The target is an RsiV family protein from Acetobacterium wieringae, possibly a single domain of it: MTQEQYRYSGGAHGNSEITAHSFGTRTGDELLLGDLLAIPDSQISTKLTAEFQQLKNTDPNYSDIDLTAIAGKLGTNSPYYLTTTGVCVFFNPYEVAPGAVGRVELIIPYTRTDLLVEVETLI

The starting binder is a nanobody, numbered sequentially along its chain: QVQLQQSGGGLVQAGGSLRLSCAASGRTDSMRNMGWFRQAPGKEREFVGGIQLRRGTITYADSVRGRFTISRDDAKATVYLQMNSLKPEDTAVYYCATTNRVFFGTSPSDYKIWGQGTQVTVSS

Modelled complex:
């Protein structure tokens, strides 16, 4: 039996470490971002880049994020963590923005059934 | 929304074979798990086998392992249950079911959408 652990930290979205059990009896693999999305894998980059574009347009802290870099990095295995309200897809500092922006995060709320399948949360 | 249409089933002598089909339509790209269940008269619905659709992992109940085989045709959005070496105790109404829940489960309560059921009768 293989066990996997989820870990998150964050201000407004959650403040506790969460441990998840294994993903089944036949595999030790973690859930990939693509496993959580209600969209075909080939559309992940396009659909999520549009969500980041909305952040760029509406959040002054994110006005300098690089949507081309984001689109080029998004895929089935993009880094994520779970929060109490949604799935957080993120980039580390300098990956897709100047250093002053820091960590770049997109929270996809669990209510977005156009983007997410039903994610059984452990929180 | 997803709809499931079952076909196959019927009457067969012990030792015989049948193949059940479960065709999905609608928002099939949101499906994550598909399961086969059966219910004999006076008994609760029990898990027979299932498939995790993204990775293709297949799980069987102990009572059918080695006799039943699950397969799929992604182009037709159809999952099959091949039942070989049938026994009278396999007599039941067979159901397919699906869910958009990420984690695989073997309980009927883990599944949201159900096919209409098909009778399988195995004579001795």

All structures and binding outcomes described here are computed rather than measured.

The first variant makes three replacements in the binder's CDR3: Asn100 to Gly, Arg101 to Lys and Lys112 to Met. Asn100 shares a backbone hydrogen bond with the target's Glu118, while Arg101 and Lys112 form salt bridges with its Glu120 and Glu118, respectively. The variant is predicted to hold the target far more loosely than the starting design, which remains the working design. No reliable complex emerges. Lost charge and a more flexible backbone could both contribute.

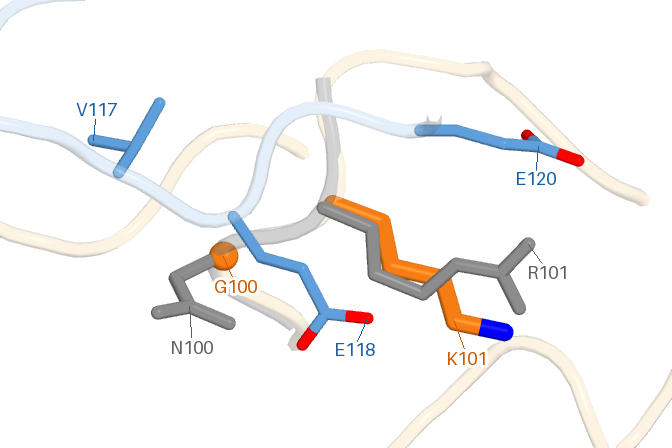
Arg101 to Lys and Asn100 to Gly, overlaid on the earlier pose near Val117, Glu118 and Glu120, with old side chains gray, new ones orange and target residues blue. These views use one predicted model apiece and draw its polar contacts as dashes; a bond that most other predictions lack is treated as absent in the text.

In CDR1, Arg32 to Ile replaces a residue that hydrogen-bonds to the target's backbone at Asp35 and Leu37 and rests against its Val117. Binding is expected to be greatly diminished, and the arginine stays. The model cannot place this variant with confidence, plausibly because isoleucine's side chain donates no hydrogen bonds.

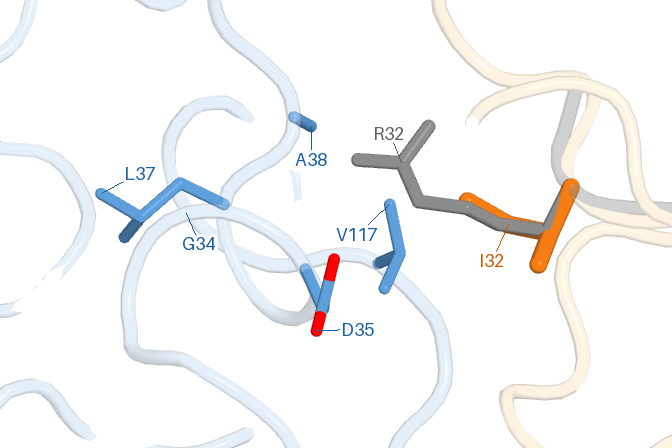
Arg32 to Ile, overlaid on the earlier pose beside the target's Asp35, Leu37 and Val117.

Arg54 to Asn alters CDR2, where the arginine lies against the target's Gly34 and Asp35 and forms salt bridges with Asp35 and Asp41. Against the working design, it likely loses heavily on predicted binding and is discarded. The docking is uncertain, and a short, neutral amide presumably cannot engage both carboxylates.

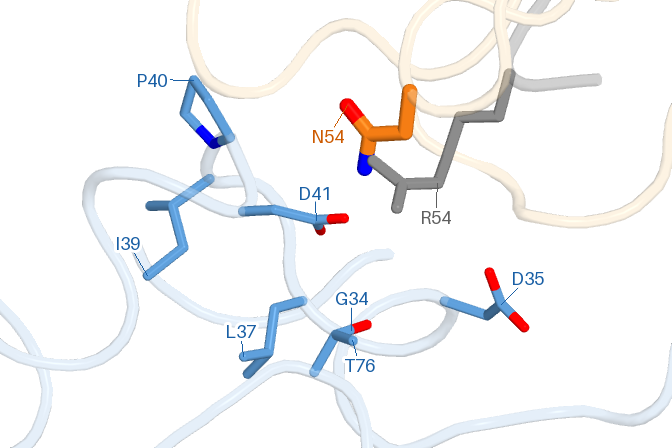
Arg54 to Asn, with the target's Gly34, Asp35 and Asp41.

Phe103 to Lys exchanges a CDR3 ring that touches the target's Leu31 and Glu120. The binder is predicted to hold on more tightly, and this variant becomes the working design. Lysine gives up Leu31 but lies along Glu120 and forms a salt bridge with it, suggesting that a positive charge suits this spot better than a hydrophobic ring.

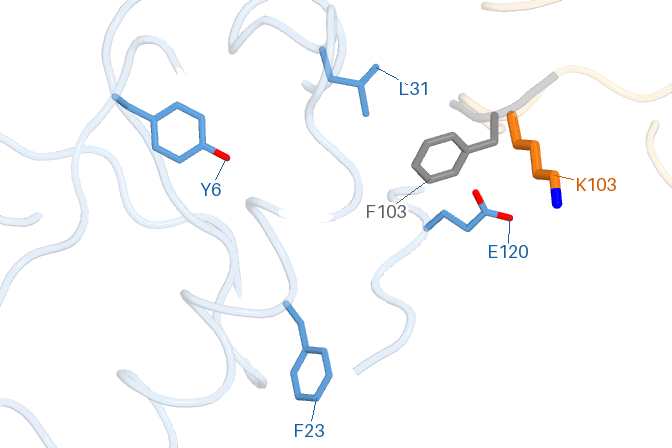
Phe103 to Lys, with the target's Leu31 and Glu120.

The next variant combines Lys103 to His, Tyr111 to Trp and Lys112 to Ala in CDR3. The lysines pair with the target's Glu120 and Glu118, respectively, while Tyr111 has no consistent contact. The model expects sharply diminished binding, so none is kept. It finds no dependable arrangement, perhaps because two positive charges are lost, though the added bulk of tryptophan may also matter.

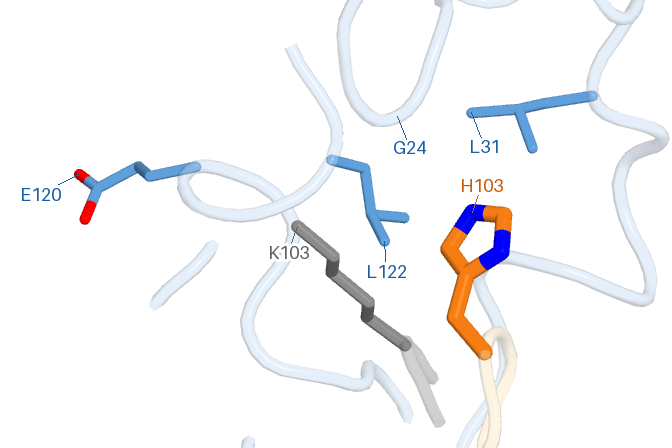
Lys103 to His, with the target's Leu31 and Glu120.

Asp29 to Leu changes a CDR1 residue resting on the target's Pro40. It likely loses to the working design on computed binding and is set aside. Leucine still touches Pro40, but binder Arg27 and Arg32 lose hydrogen bonds to the target's backbone at Ala38 and Gly34, respectively. In this setting, the loop may shift without gaining any compensating contact.

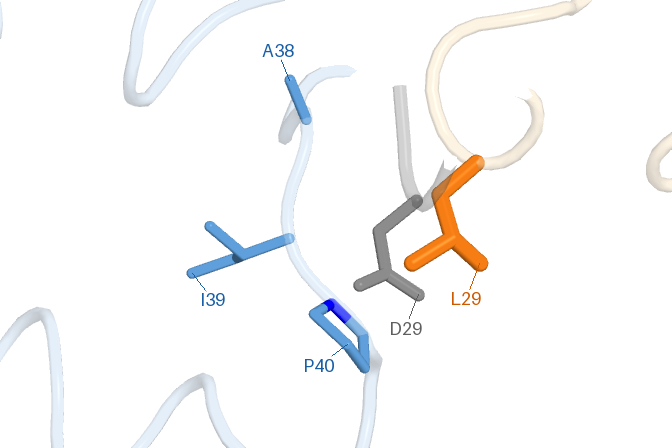
Asp29 to Leu, with the target's Ala38, Ile39 and Pro40.

Arg55 to Tyr in CDR2 is then tried with Arg101 to Lys and Lys103 to Arg. Arg55 hydrogen-bonds to the target's Glu30 backbone and pairs with Asp35, while Arg101 here pairs with Glu118 and Lys103 with Glu120. The predicted hold is looser, and the working design stands. Tyr55 touches and hydrogen-bonds to Asp35, Lys101 touches Glu118 without a salt bridge, and Arg103 preserves the Glu120 pairing. The two missing salt bridges are a plausible cause, though no replacement can be singled out.

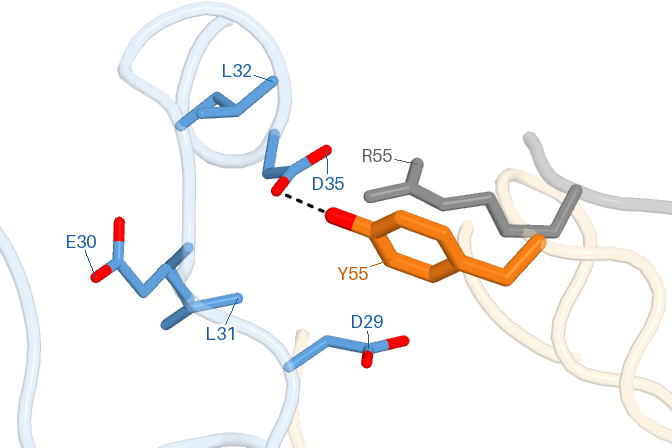
Arg55 to Tyr, with the target's Glu30 and Asp35.

Arg32 to His replaces a side chain that now bonds to the target's backbone at Gly34, Asp35 and Leu37 and touches Val117. Expected binding is much diminished, and arginine is retained. No convincing complex forms in the model. Histidine can donate hydrogen bonds, but is probably too short to serve all three backbone groups.

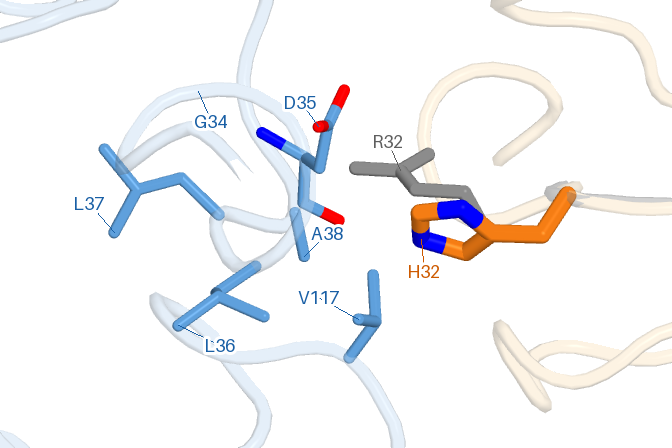
Arg32 to His, overlaid on the earlier pose beside the target's Gly34, Asp35, Leu37 and Val117.

Lys103 to His, now alone, replaces the residue paired with the target's Glu120. The variant is predicted to lose to the working design on binding, so lysine stays. Histidine touches the target's Arg26 and Glu120 without a salt bridge, and binder Arg27 loses its bond to Ala38. A mostly neutral ring appears to be a poorer partner for the glutamate.

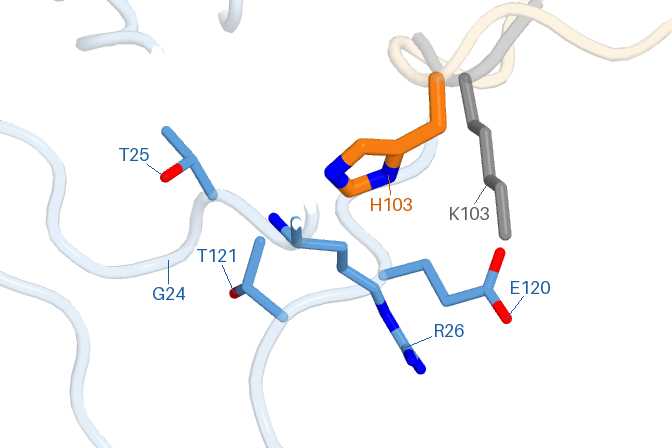
Lys103 to His, with the target's Arg26 and Glu120.

Three CDR1 replacements follow together: Arg27 to Asn, Asp29 to Leu and Ser30 to Ile. Arg27 bonds to the target's backbone at Ala38 and Thr113, Asp29 touches Pro40, and Ser30 touches Ala38. The binder is predicted to grip more tightly, and all three enter the working design. Asn27 makes no lasting contact, but Leu29 covers Ile39 and Pro40, and Ile30 covers Ala38 and Val117. Binder Val102 also reaches the target's Leu36, while Arg32 loses its Gly34 bond. Broader hydrophobic contact may explain the gain. Since Leu29 alone was unfavorable, the improvement seems to depend on one or both of its companions.

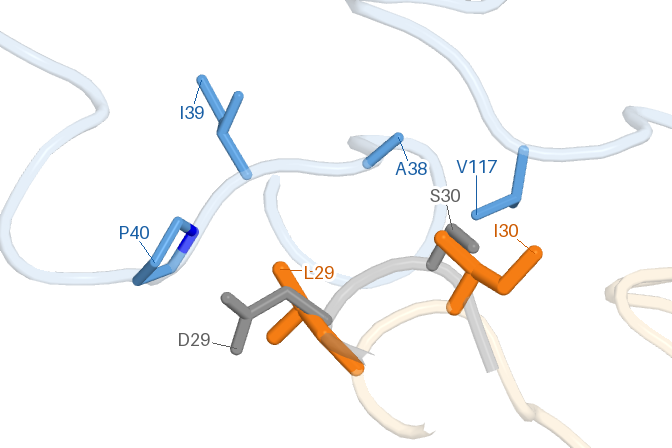
Asp29 to Leu and Ser30 to Ile, with the target's Ala38, Ile39, Pro40 and Val117.

Arg32 to Lys conserves the charge of a residue bonded to the target's Asp35 and Leu37 backbone and lying against Val117. The model expects greatly diminished binding, and the variant is dropped. Its placement is unreliable, which suggests that charge is insufficient and that arginine's flat guanidinium group, with several spread-out donors, is what fits.

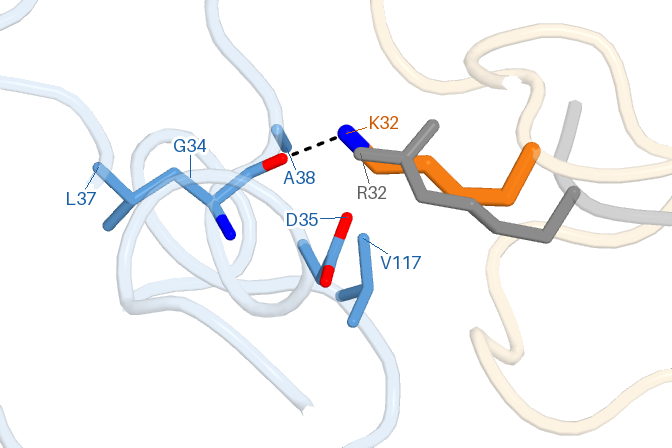
Arg32 to Lys, with the target's Asp35, Leu37 and Val117.

Arg54 to Asp reverses the charge that pairs with the target's Asp35 and Asp41. It likely loses by a wide margin on predicted binding and is not kept. The model settles on no clear complex. Like asparagine, aspartate cannot supply those salt bridges, and it probably adds repulsion.

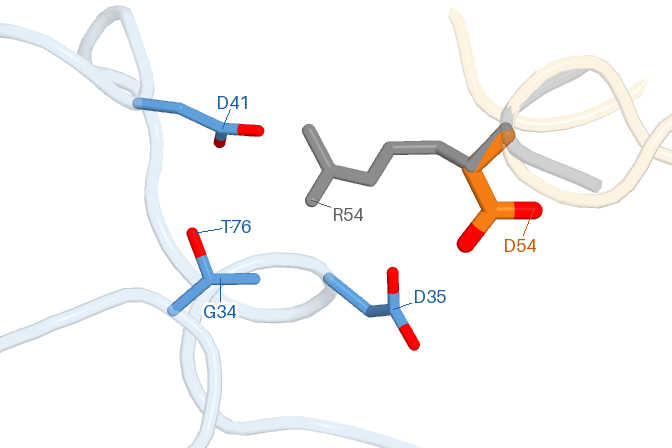
Arg54 to Asp, overlaid on the earlier pose beside the target's Asp35 and Asp41.

Another variant joins Leu29 to Met, Ile30 to Leu and Asn100 to Ala. Leu29 contacts the target's Ile39 and Pro40, Ile30 contacts Ala38 and Val117, and Asn100 shares a backbone bond with Glu118. The predicted hold is far looser, leaving the working design unchanged. Met29 adds Ala38, but Leu30 loses Val117, and Ala100 only grazes Val117 and Glu118, without the backbone bond. Asparagine may help keep CDR3 aligned, although neither variant replacing it isolates its role.

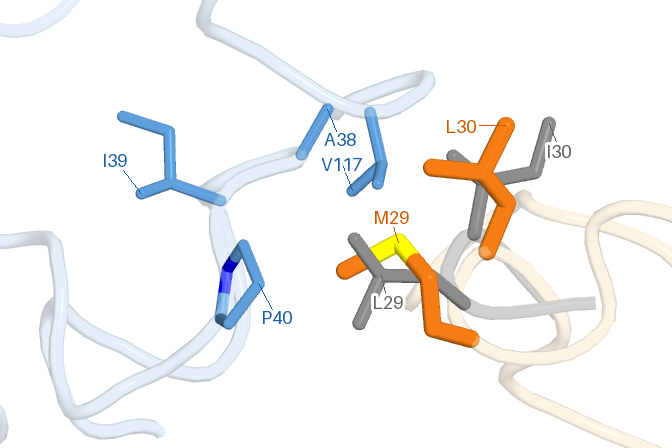
Leu29 to Met and Ile30 to Leu, with the target's Ala38, Ile39, Pro40 and Val117.

Leu29 to Tyr enlarges the residue lying on the target's Ile39 and Pro40. Binding is expected to improve, and tyrosine joins the working design. It spans Ala38, Ile39 and Pro40, while binder Arg32 regains its Gly34 bond and Asn100 touches Val117, which Ile30 releases. Methionine reached the same three residues, so the benefit may lie in how a flat ring fits against proline and seats the loop.

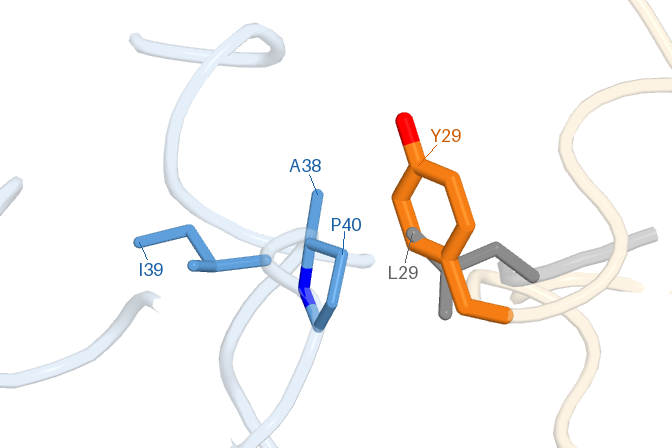
Leu29 to Tyr, with the target's Ala38, Ile39 and Pro40.

Arg32 to Gln puts a neutral amide in place of the group that bonds to the target's Gly34, Asp35 and Leu37 backbone and touches Val117. It likely loses badly on modelled binding, and arginine remains. No trustworthy pose results, consistent with a need for arginine's reach, charge and multiple donors together.

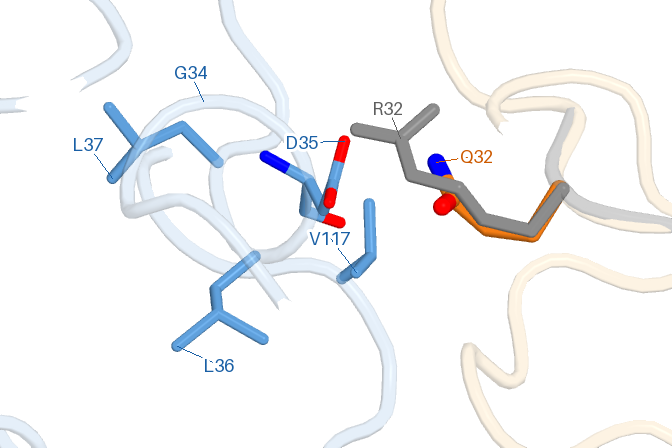
Arg32 to Gln, overlaid on the earlier pose beside the target's Gly34, Asp35, Leu37 and Val117.

The best design overall carries Arg27 to Asn, Asp29 to Tyr, Ser30 to Ile and Phe103 to Lys. Its interface is modelled with confidence, and it is predicted to bind far better than the starting nanobody: QVQLQQSGGGLVQAGGSLRLSCAASGNTYIMRNMGWFRQAPGKEREFVGGIQLRRGTITYADSVRGRFTISRDDAKATVYLQMNSLKPEDTAVYYCATTNRVKFGTSPSDYKIWGQGTQVTVSS

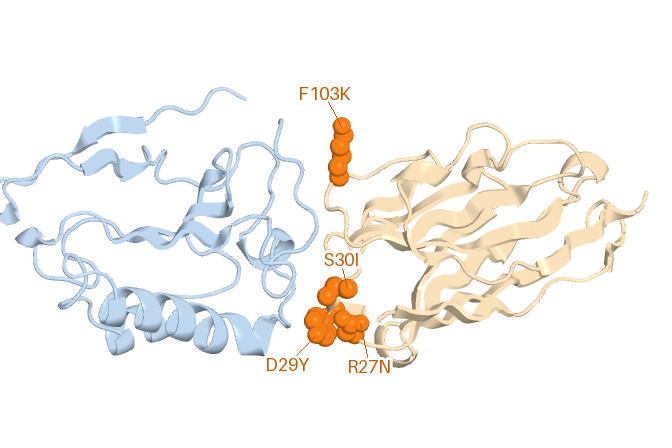
The final complex, with the target pale blue, the binder pale orange and side chains that differ from the start as orange spheres.

The predictions favor a binder that brings positive charge to this target's acidic residues and nonpolar surface to its Ala38 to Pro40 loop. The clearest preferences are for binder Arg32, bonded to the backbone of Gly34, Asp35 and Leu37, and Arg54, paired with Asp35 and Asp41. Even lysine fails to substitute at position 32, and short neutral or acidic side chains are best avoided at 54.

In CDR3, the predictions favor keeping the backbone bonds from Asn100 and Val102 to the target's Glu118. Lysine is preferred to phenylalanine or histidine at 103, although in the final model it touches Glu120 without a salt bridge. Arg55, Arg101 and Lys112 supply further salt bridges to the target's Asp35, Glu118 and Glu120 and seem worth retaining, but were only replaced in combinations. In CDR1, the favored arrangement is tyrosine at 29 beside isoleucine at 30 and asparagine at 27, bearing in mind that leucine at 29, without those neighbors, weakens predicted binding.